Scientist: What is the target, and where is the binder modelled to sit?

Colleague: It is an ABM domain-containing protein from Burkholderiales, possibly just one domain of it. The site is a largely nonpolar stretch of helices and adjoining loops.

Scientist: Here is the target sequence: MRVRSLLSLRVHPGQREAAAQAFARRRVLEECAEAIPGFLGGELMLSQDDPDLMYVSALWDGEASYRQWLASPVRAAQGPHLAIFLAQAPSSTLLEMAHSCNAPP

And here is the starting design, a 93-residue minibinder: MSEEQKKRIEELLKEAEKLLEKLKEKKEELEEEGADEEEIEKIEDDIFIAEVIKAILEYLLKNDDKNPEQLEKQLDNIQQVIIEIQAHYFGQQ

A model of the two together, with the target as the first chain:
Amino acid sequence: MRVRSLLSLRVHPGQREAAAQAFARRRVLEECAEAIPGFLGGELMLSQDDPDLMYVSALWDGEASYRQWLASPVRAAQGPHLAIFLAQAPSSTLLEMAHSCNAPP
Amino acid sequence: MSEEQKKRIEELLKEAEKLLEKLKEKKEELEEEGADEEEIEKIEDDIFIAEVIKAILEYLLKNDDKNPEQLEKQLDNIQQVIIEIQAHYFGQQ
């Protein structure tokens, strides 16, 4: 059913702020939402432990929607614009929701 | 890094600096011609990217890189972005 992707991005030292700004300016998540109906939302997150590390988390209505994104021309066009910041190849994993709990109001 | 990679970085840095100058001139022209907000925002984004490319290349020159294979891929990506921006505003060189 629902799956979560987690993309780990290591950037060149000193470039994380610029990388995060470029990600936002390029509208990476917004273009995904426009292109892929099964995209449910996502975040770009900065590691508080490692200043050169950031993550992209995205929620999908199923693995098929995530694979549709991976094959999308929209994603391919974004690729080089984000790759310039990366010190190494990104890594990703796809996660199934085993349990969740919302904090009480 | 090899001497060939160092020369490639220096050449790309010169191209990025030239691109940045041309983009700033183009932005002024677009503003004088009354270009719409989307056109101005687009070129501002490309100016930002050109400035970042310059900073990345300067960083790569100052740091004896430890992974020559990954450096080559990085330079390929940088070159591709420069070419795409140039083609969008100025056509092929």

How do they meet?

Colleague: The binder's second helix lies along the target's Ala18, Gln21, Ala22 and Arg25, continuing past Ile84 and Phe85 to His12 and Pro13. Its third helix follows the target from Pro80 and His81 to the loop around Gln88. All structures and changes in binding here are computed, and none is measured. Each candidate is built on, and compared with, the best design so far, the incumbent.

Scientist: What does Ile56Trp do, in the second helix?

Colleague: It is predicted to impair binding severely. The binder's Ile56 rests against the target's Ile84 and Phe85, and with tryptophan the complex cannot be modelled reliably. The indole is probably too bulky for that space.

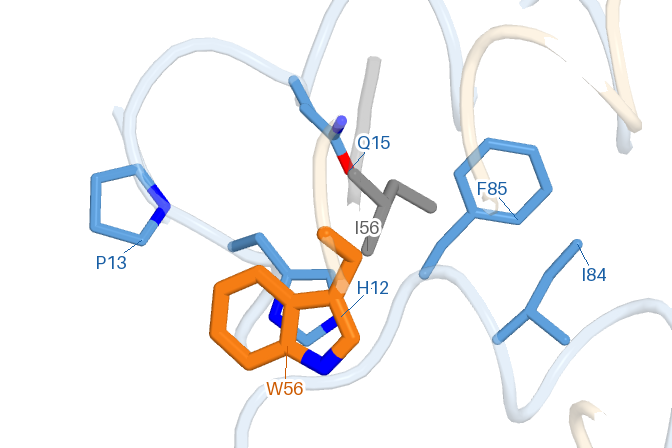
Ile56Trp near the target's His12, Ile84 and Phe85, with the old side chain gray, the new one orange and target residues blue. Throughout, dashed lines are the polar contacts of just the one model drawn; the discussion ignores those that don't recur across predictions.

Scientist: And Val81Phe, in the third helix?

Colleague: That ranks far worse. Valine sits against the target's Pro80 and His81, whereas phenylalanine leaves the binder's placement uncertain. A large ring may hold the two helices apart.

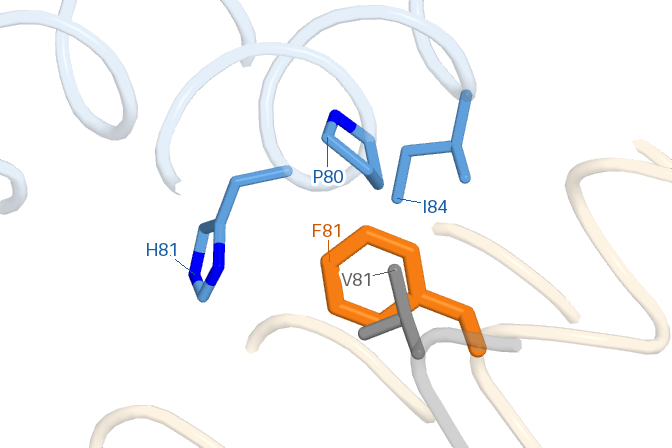
Val81Phe beside the target's Pro80, His81 and Ile84.

Scientist: What about Ile56Ser + Ile78Leu?

Colleague: The pair is computed to be unfavorable. Both isoleucines contact the target's Ile84, and the candidate has no dependable binding geometry. Serine gives up nonpolar surface and leucine moves a branch, so either could spoil the fit.

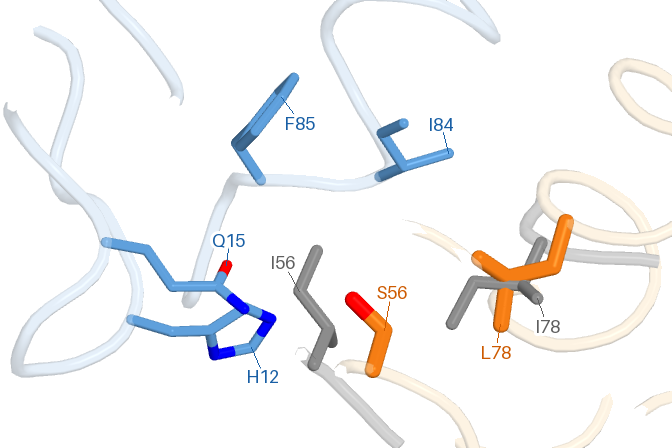
Ile56Ser + Ile78Leu with the target's Ile84 and Phe85.

Scientist: How does Phe48Tyr + Ile49Val fare, in the second helix?

Colleague: It is expected to hurt. The binder's Phe48 covers the target's Ala18, Gln21, Ala22 and Arg25, while Ile49 only grazes Ala22 and Ile84. No trustworthy arrangement emerges after the change. Burying tyrosine's hydroxyl could be costly, but the shorter valine may contribute too.

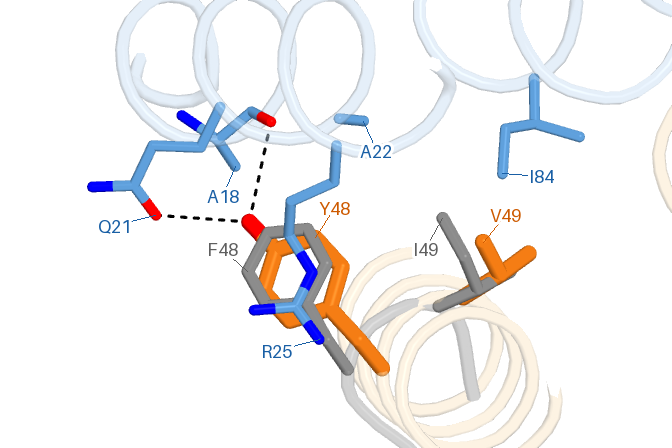
Phe48Tyr + Ile49Val near the target's Ala18, Gln21, Ala22 and Arg25.

Scientist: What happens with the charge reversal Glu84Lys?

Colleague: It ranks worse. The binder's Glu84 hydrogen-bonds to the target's His81, and with lysine the docking becomes doubtful. A positive charge is plausibly a poorer neighbor for that histidine.

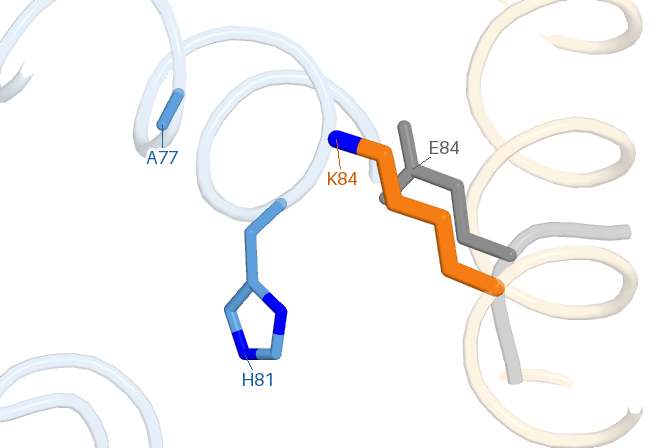
Glu84Lys beside the target's Ala77 and His81.

Scientist: And Asp45Gln + Val81Thr?

Colleague: Together they are predicted to be very harmful. Glutamine cannot make the salt bridge that the binder's Asp45 forms with the target's Arg25, and threonine brings a hydroxyl to the snug contact with Pro80 and His81. With no reliable model of this complex, I can't divide the blame.

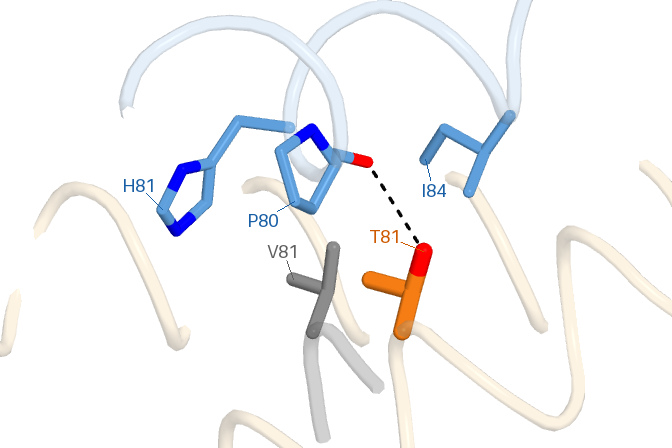
Val81Thr with the target's Pro80, His81 and Ile84.

Scientist: What about Asp45Glu + Phe48Leu?

Colleague: This is predicted to impair binding. Glutamate keeps the charge facing the target's Arg25 but lengthens its reach, while leucine removes the flat ring over Ala18 and Ala22. The new placement is unresolved, and either change might be responsible.

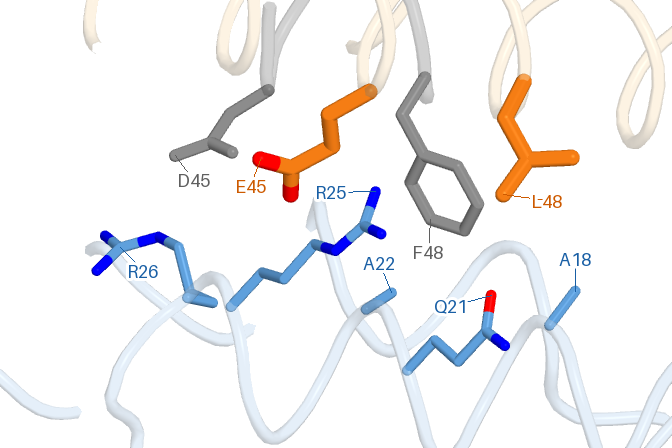
Phe48Leu and Asp45Glu near the target's Ala18, Gln21, Ala22 and Arg25.

Scientist: How does Gln80Ile do, in the third helix?

Colleague: It ranks far better and becomes the incumbent. Old and new side chains both touch the target's Pro80, and the binder's Ile49 now settles against Ala22. Proline's ring is hydrocarbon, so isoleucine is probably a better partner than a polar amide, although the contacts alone hardly explain so large a gain.

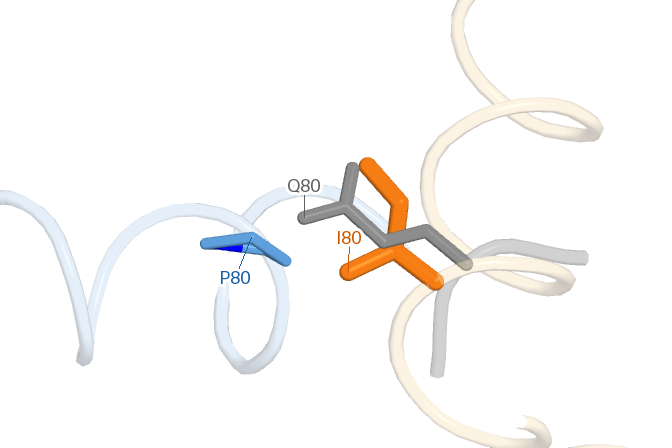
Gln80Ile beside the target's Pro80.

Scientist: And Leu60Ile, in the second helix?

Colleague: That is computed to be unfavorable. Leucine leans on the target's His12 in the incumbent, and isoleucine only brushes it. Branching nearer the backbone seems to draw bulk away from the histidine.

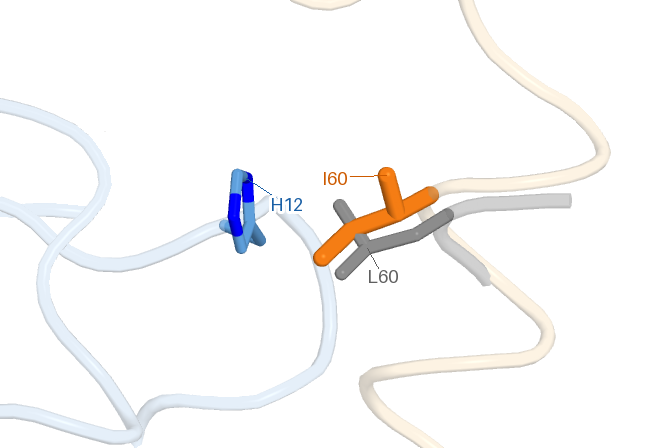
Leu60Ile beside the target's His12.

Scientist: What does Gln70Glu do, in the third helix?

Colleague: It is predicted to be harmless but no help, so it isn't kept. Glutamine lies against the target's Gln88, whereas glutamate merely skims Gln88 and Ala89. Meanwhile the binder's Lys66 reaches His12 and Ala87 and hydrogen-bonds to the backbone of Leu86, perhaps compensating.

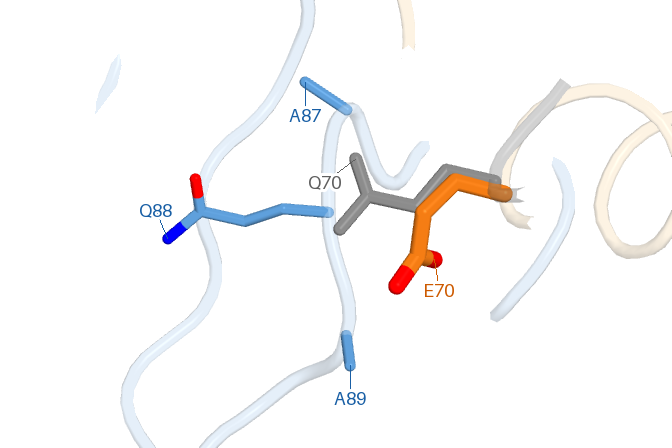
Gln70Glu with the target's Ala87, Gln88 and Ala89.

Scientist: And Val52Ile + Gln70Met?

Colleague: The combination ranks worse. In the second helix, Ile52 keeps the target's Phe85 and adds Ala18. Met70 adds Ala89 to its Gln88 contact, but the binder's Gln74 comes away from the target's Ile84. Touching more residues does not ensure a better fit, and neither mutation can be singled out.

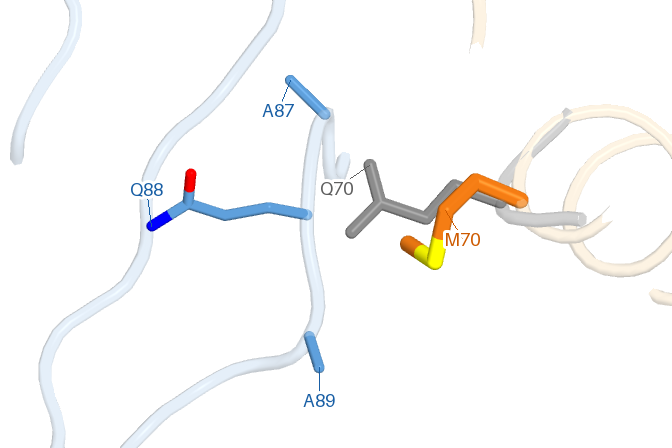
Gln70Met with the target's Ala87, Gln88 and Ala89.

Scientist: What about Ile78Met?

Colleague: It is predicted to improve binding, and it joins Ile80 in the incumbent. Methionine meets the target's Ile84 just as isoleucine does, but its neighbors shift. The binder's Ile49 trades Ala22 for Ile84 and Phe85, Ile53 reaches Ile84, and Gln74 loses its side-on contact there. A flexible, unbranched chain may let the binder close more comfortably around this hydrophobic spot.

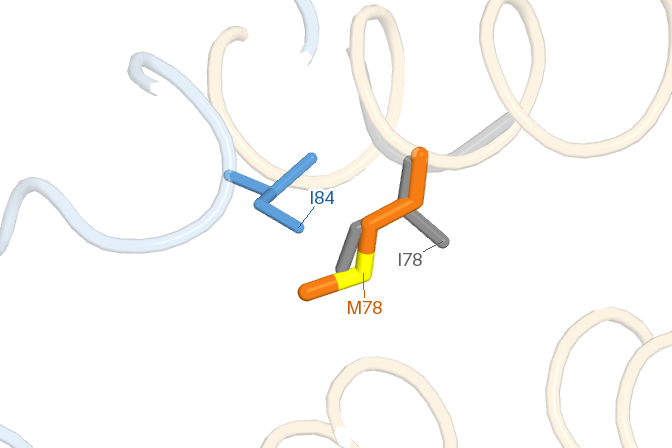
Ile78Met beside the target's Ile84.

Scientist: How does Gln70Tyr fare?

Colleague: It is expected to hurt badly. In this incumbent, the binder's Gln70 hydrogen-bonds to the target's backbone at Leu86 and Ala89. Tyrosine still lies along that loop but replaces those bonds with one to the Gln88 backbone, and the binder's Gln74 switches from resting on Leu86 to bonding with its backbone. The loop may suit a slim polar side chain better than a rigid ring.

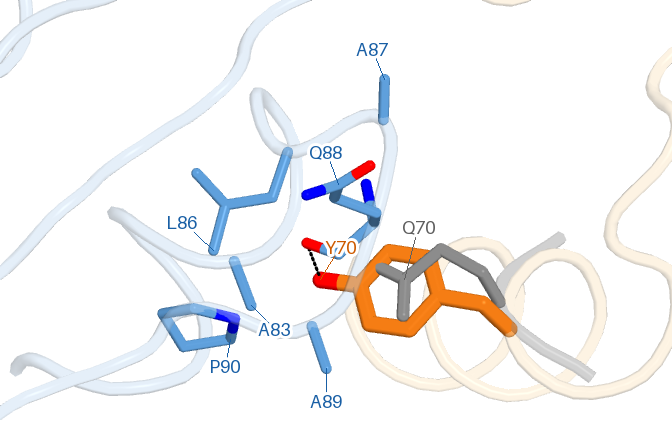
Gln70Tyr along the target's Leu86, Ala87, Gln88 and Ala89.

Scientist: And Ile49Phe + Gln70Ile?

Colleague: They are predicted to be harmful together. Phe49 abandons the target's Ile84 and Phe85 for Ala22 and His81. Ile70 still touches Ala87 and Gln88, but its side chain cannot hydrogen-bond. The binder's Tyr59, Gln74 and Glu84 also lose their respective contacts with His12, Leu86 and His81, a widespread disturbance that could stem from either mutation.

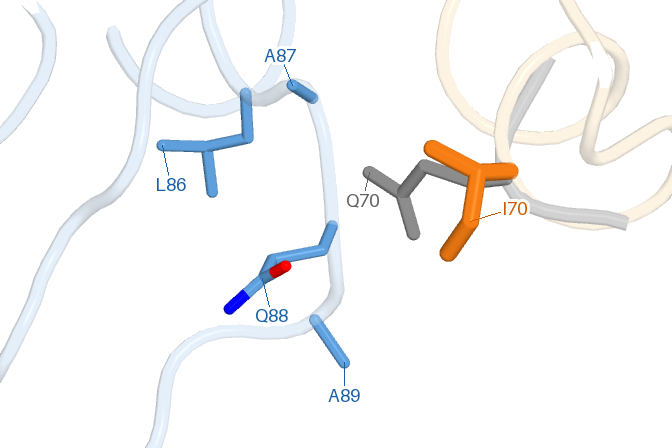
Gln70Ile along the target's Leu86, Ala87, Gln88 and Ala89.

Scientist: What does Phe48Ile do?

Colleague: It ranks far worse. Where phenylalanine spans the target helix from Ala18 to Arg25, isoleucine makes no lasting contact. The binder's Ile49, Ile56 and Tyr59 also let go of Ile84, Phe85 and His12, respectively, and new contacts elsewhere don't make up for it. This single change suggests that the ring anchors the second helix.

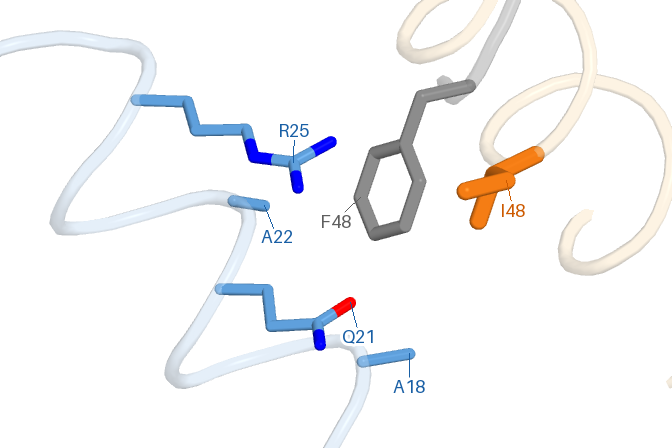
Phe48Ile with the target's Ala18, Gln21, Ala22 and Arg25.

Scientist: What about Lys24Glu + Asn77Ser?

Colleague: The ranking is essentially unchanged, and the incumbent stays. Position 24, in the binder's first helix, is away from the target with either charge. In the third helix, Ser77 keeps asparagine's contacts with the target's Pro80 and Ala83 and adds Ile84, while the binder's Ile53 loses Ile84.

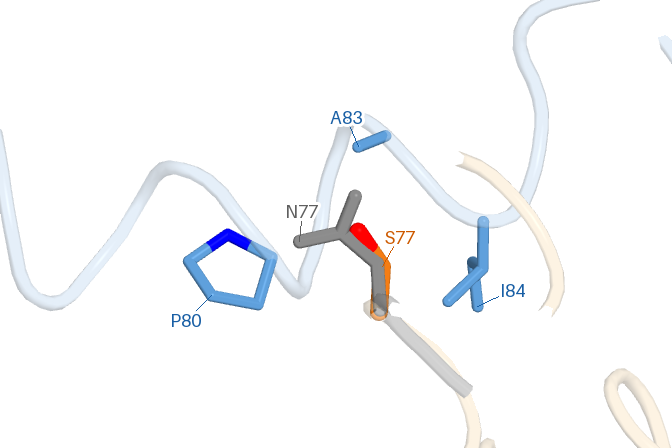
Asn77Ser with the target's Pro80, Ala83 and Ile84.

Scientist: And Val52Phe + Asn77Ala?

Colleague: This is computed to be favorable, and both mutations are carried forward. Valine reaches only the target's Phe85, while Phe52 also covers Gln15, Ala18, Ala19 and Ala22, whose small alanines presumably leave room for a ring. Ala77 fits against Pro80, Ala83 and Ile84. The binder's Ile49 returns from Ile84 and Phe85 to Ala22, and Ile53 leaves Ile84. The ring is a tempting explanation, but alanine also favors helices, and neither is tested alone.

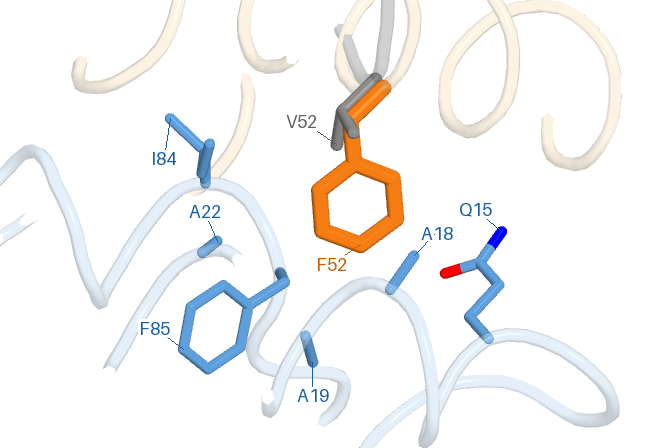
Val52Phe among the target's Gln15, Ala18, Ala19, Ala22 and Phe85.

Scientist: How does Glu84Asp do?

Colleague: It ranks about level with the incumbent and isn't adopted. The shorter aspartate loses the hydrogen bond to the target's His81 and hardly reaches it. Set beside the lysine result, this suggests that charge matters more here than that particular bond.

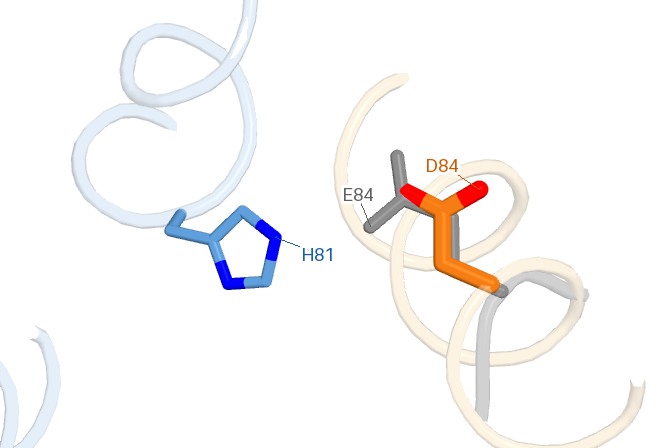
Glu84Asp beside the target's His81.

Scientist: And Ile49Asn + Ala77Phe?

Colleague: The pair is predicted to impair binding greatly, and no credible complex emerges. Asparagine puts a polar group where the binder's Ile49 meets the target's Ala22, and phenylalanine adds bulk where Ala77 nestles against Pro80, Ala83 and Ile84. Either could be at fault.

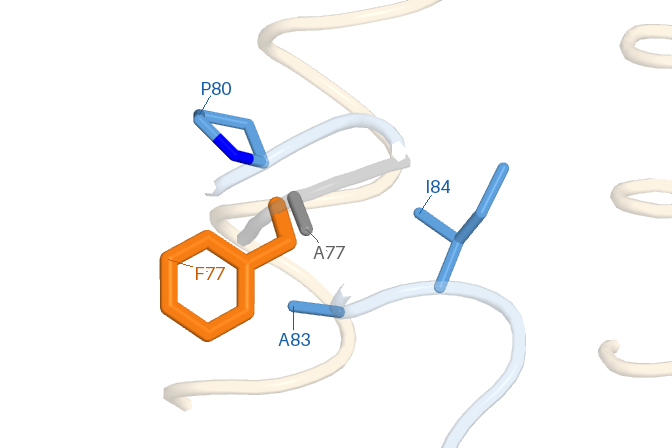
Ala77Phe with the target's Pro80, Ala83 and Ile84.

Scientist: Which design comes out best overall?

Colleague: The one carrying Val52Phe + Asn77Ala + Ile78Met + Gln80Ile. It ranks far better than the start, and its interface is predicted with confidence. Its sequence is: MSEEQKKRIEELLKEAEKLLEKLKEKKEELEEEGADEEEIEKIEDDIFIAEFIKAILEYLLKNDDKNPEQLEKQLDAMQIVIIEIQAHYFGQQ

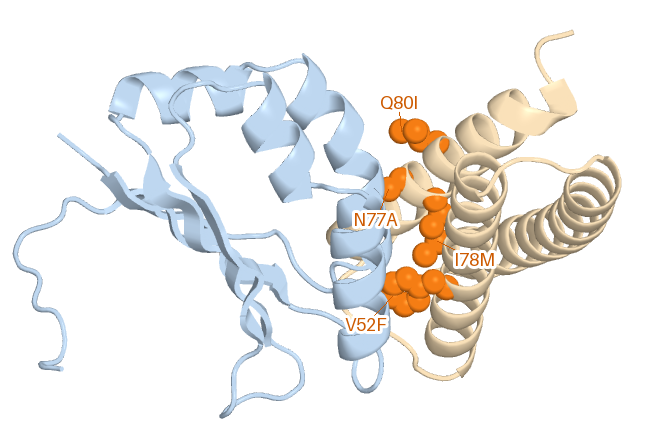
The final complex, with the target pale blue, the binder pale orange and side chains that differ from the start as orange spheres.

Scientist: So what does this target want from a binder?

Colleague: The predictions favor a closely fitted hydrophobic center. The binder's Phe48 and Phe52 cover the target's alanine-rich helix with Ile49 alongside, though Phe52 is supported only together with Ala77. Ile56 and Met78 meet the target's Phe85 and Ile84. Around the target's Pro80, the favored set is a nonpolar Ile80 with compact Ala77 and Val81.

At the edges, the preferred design keeps Asp45 against the target's Arg25, an acidic residue at binder position 84 near His81, and Tyr59 and Leu60 by His12. Its Gln70 and Gln74 hydrogen-bond to the target's backbone between Ile84 and Ala89, with Gln74 also bonding to His12.

In the binder, the predictions argue against large rings at 56, 70 and 81, isoleucine at 48 or 60, and lysine at 84. Polar replacements at 49, 56 and 81 and a ring at 77 also look risky, though they appear only in combinations.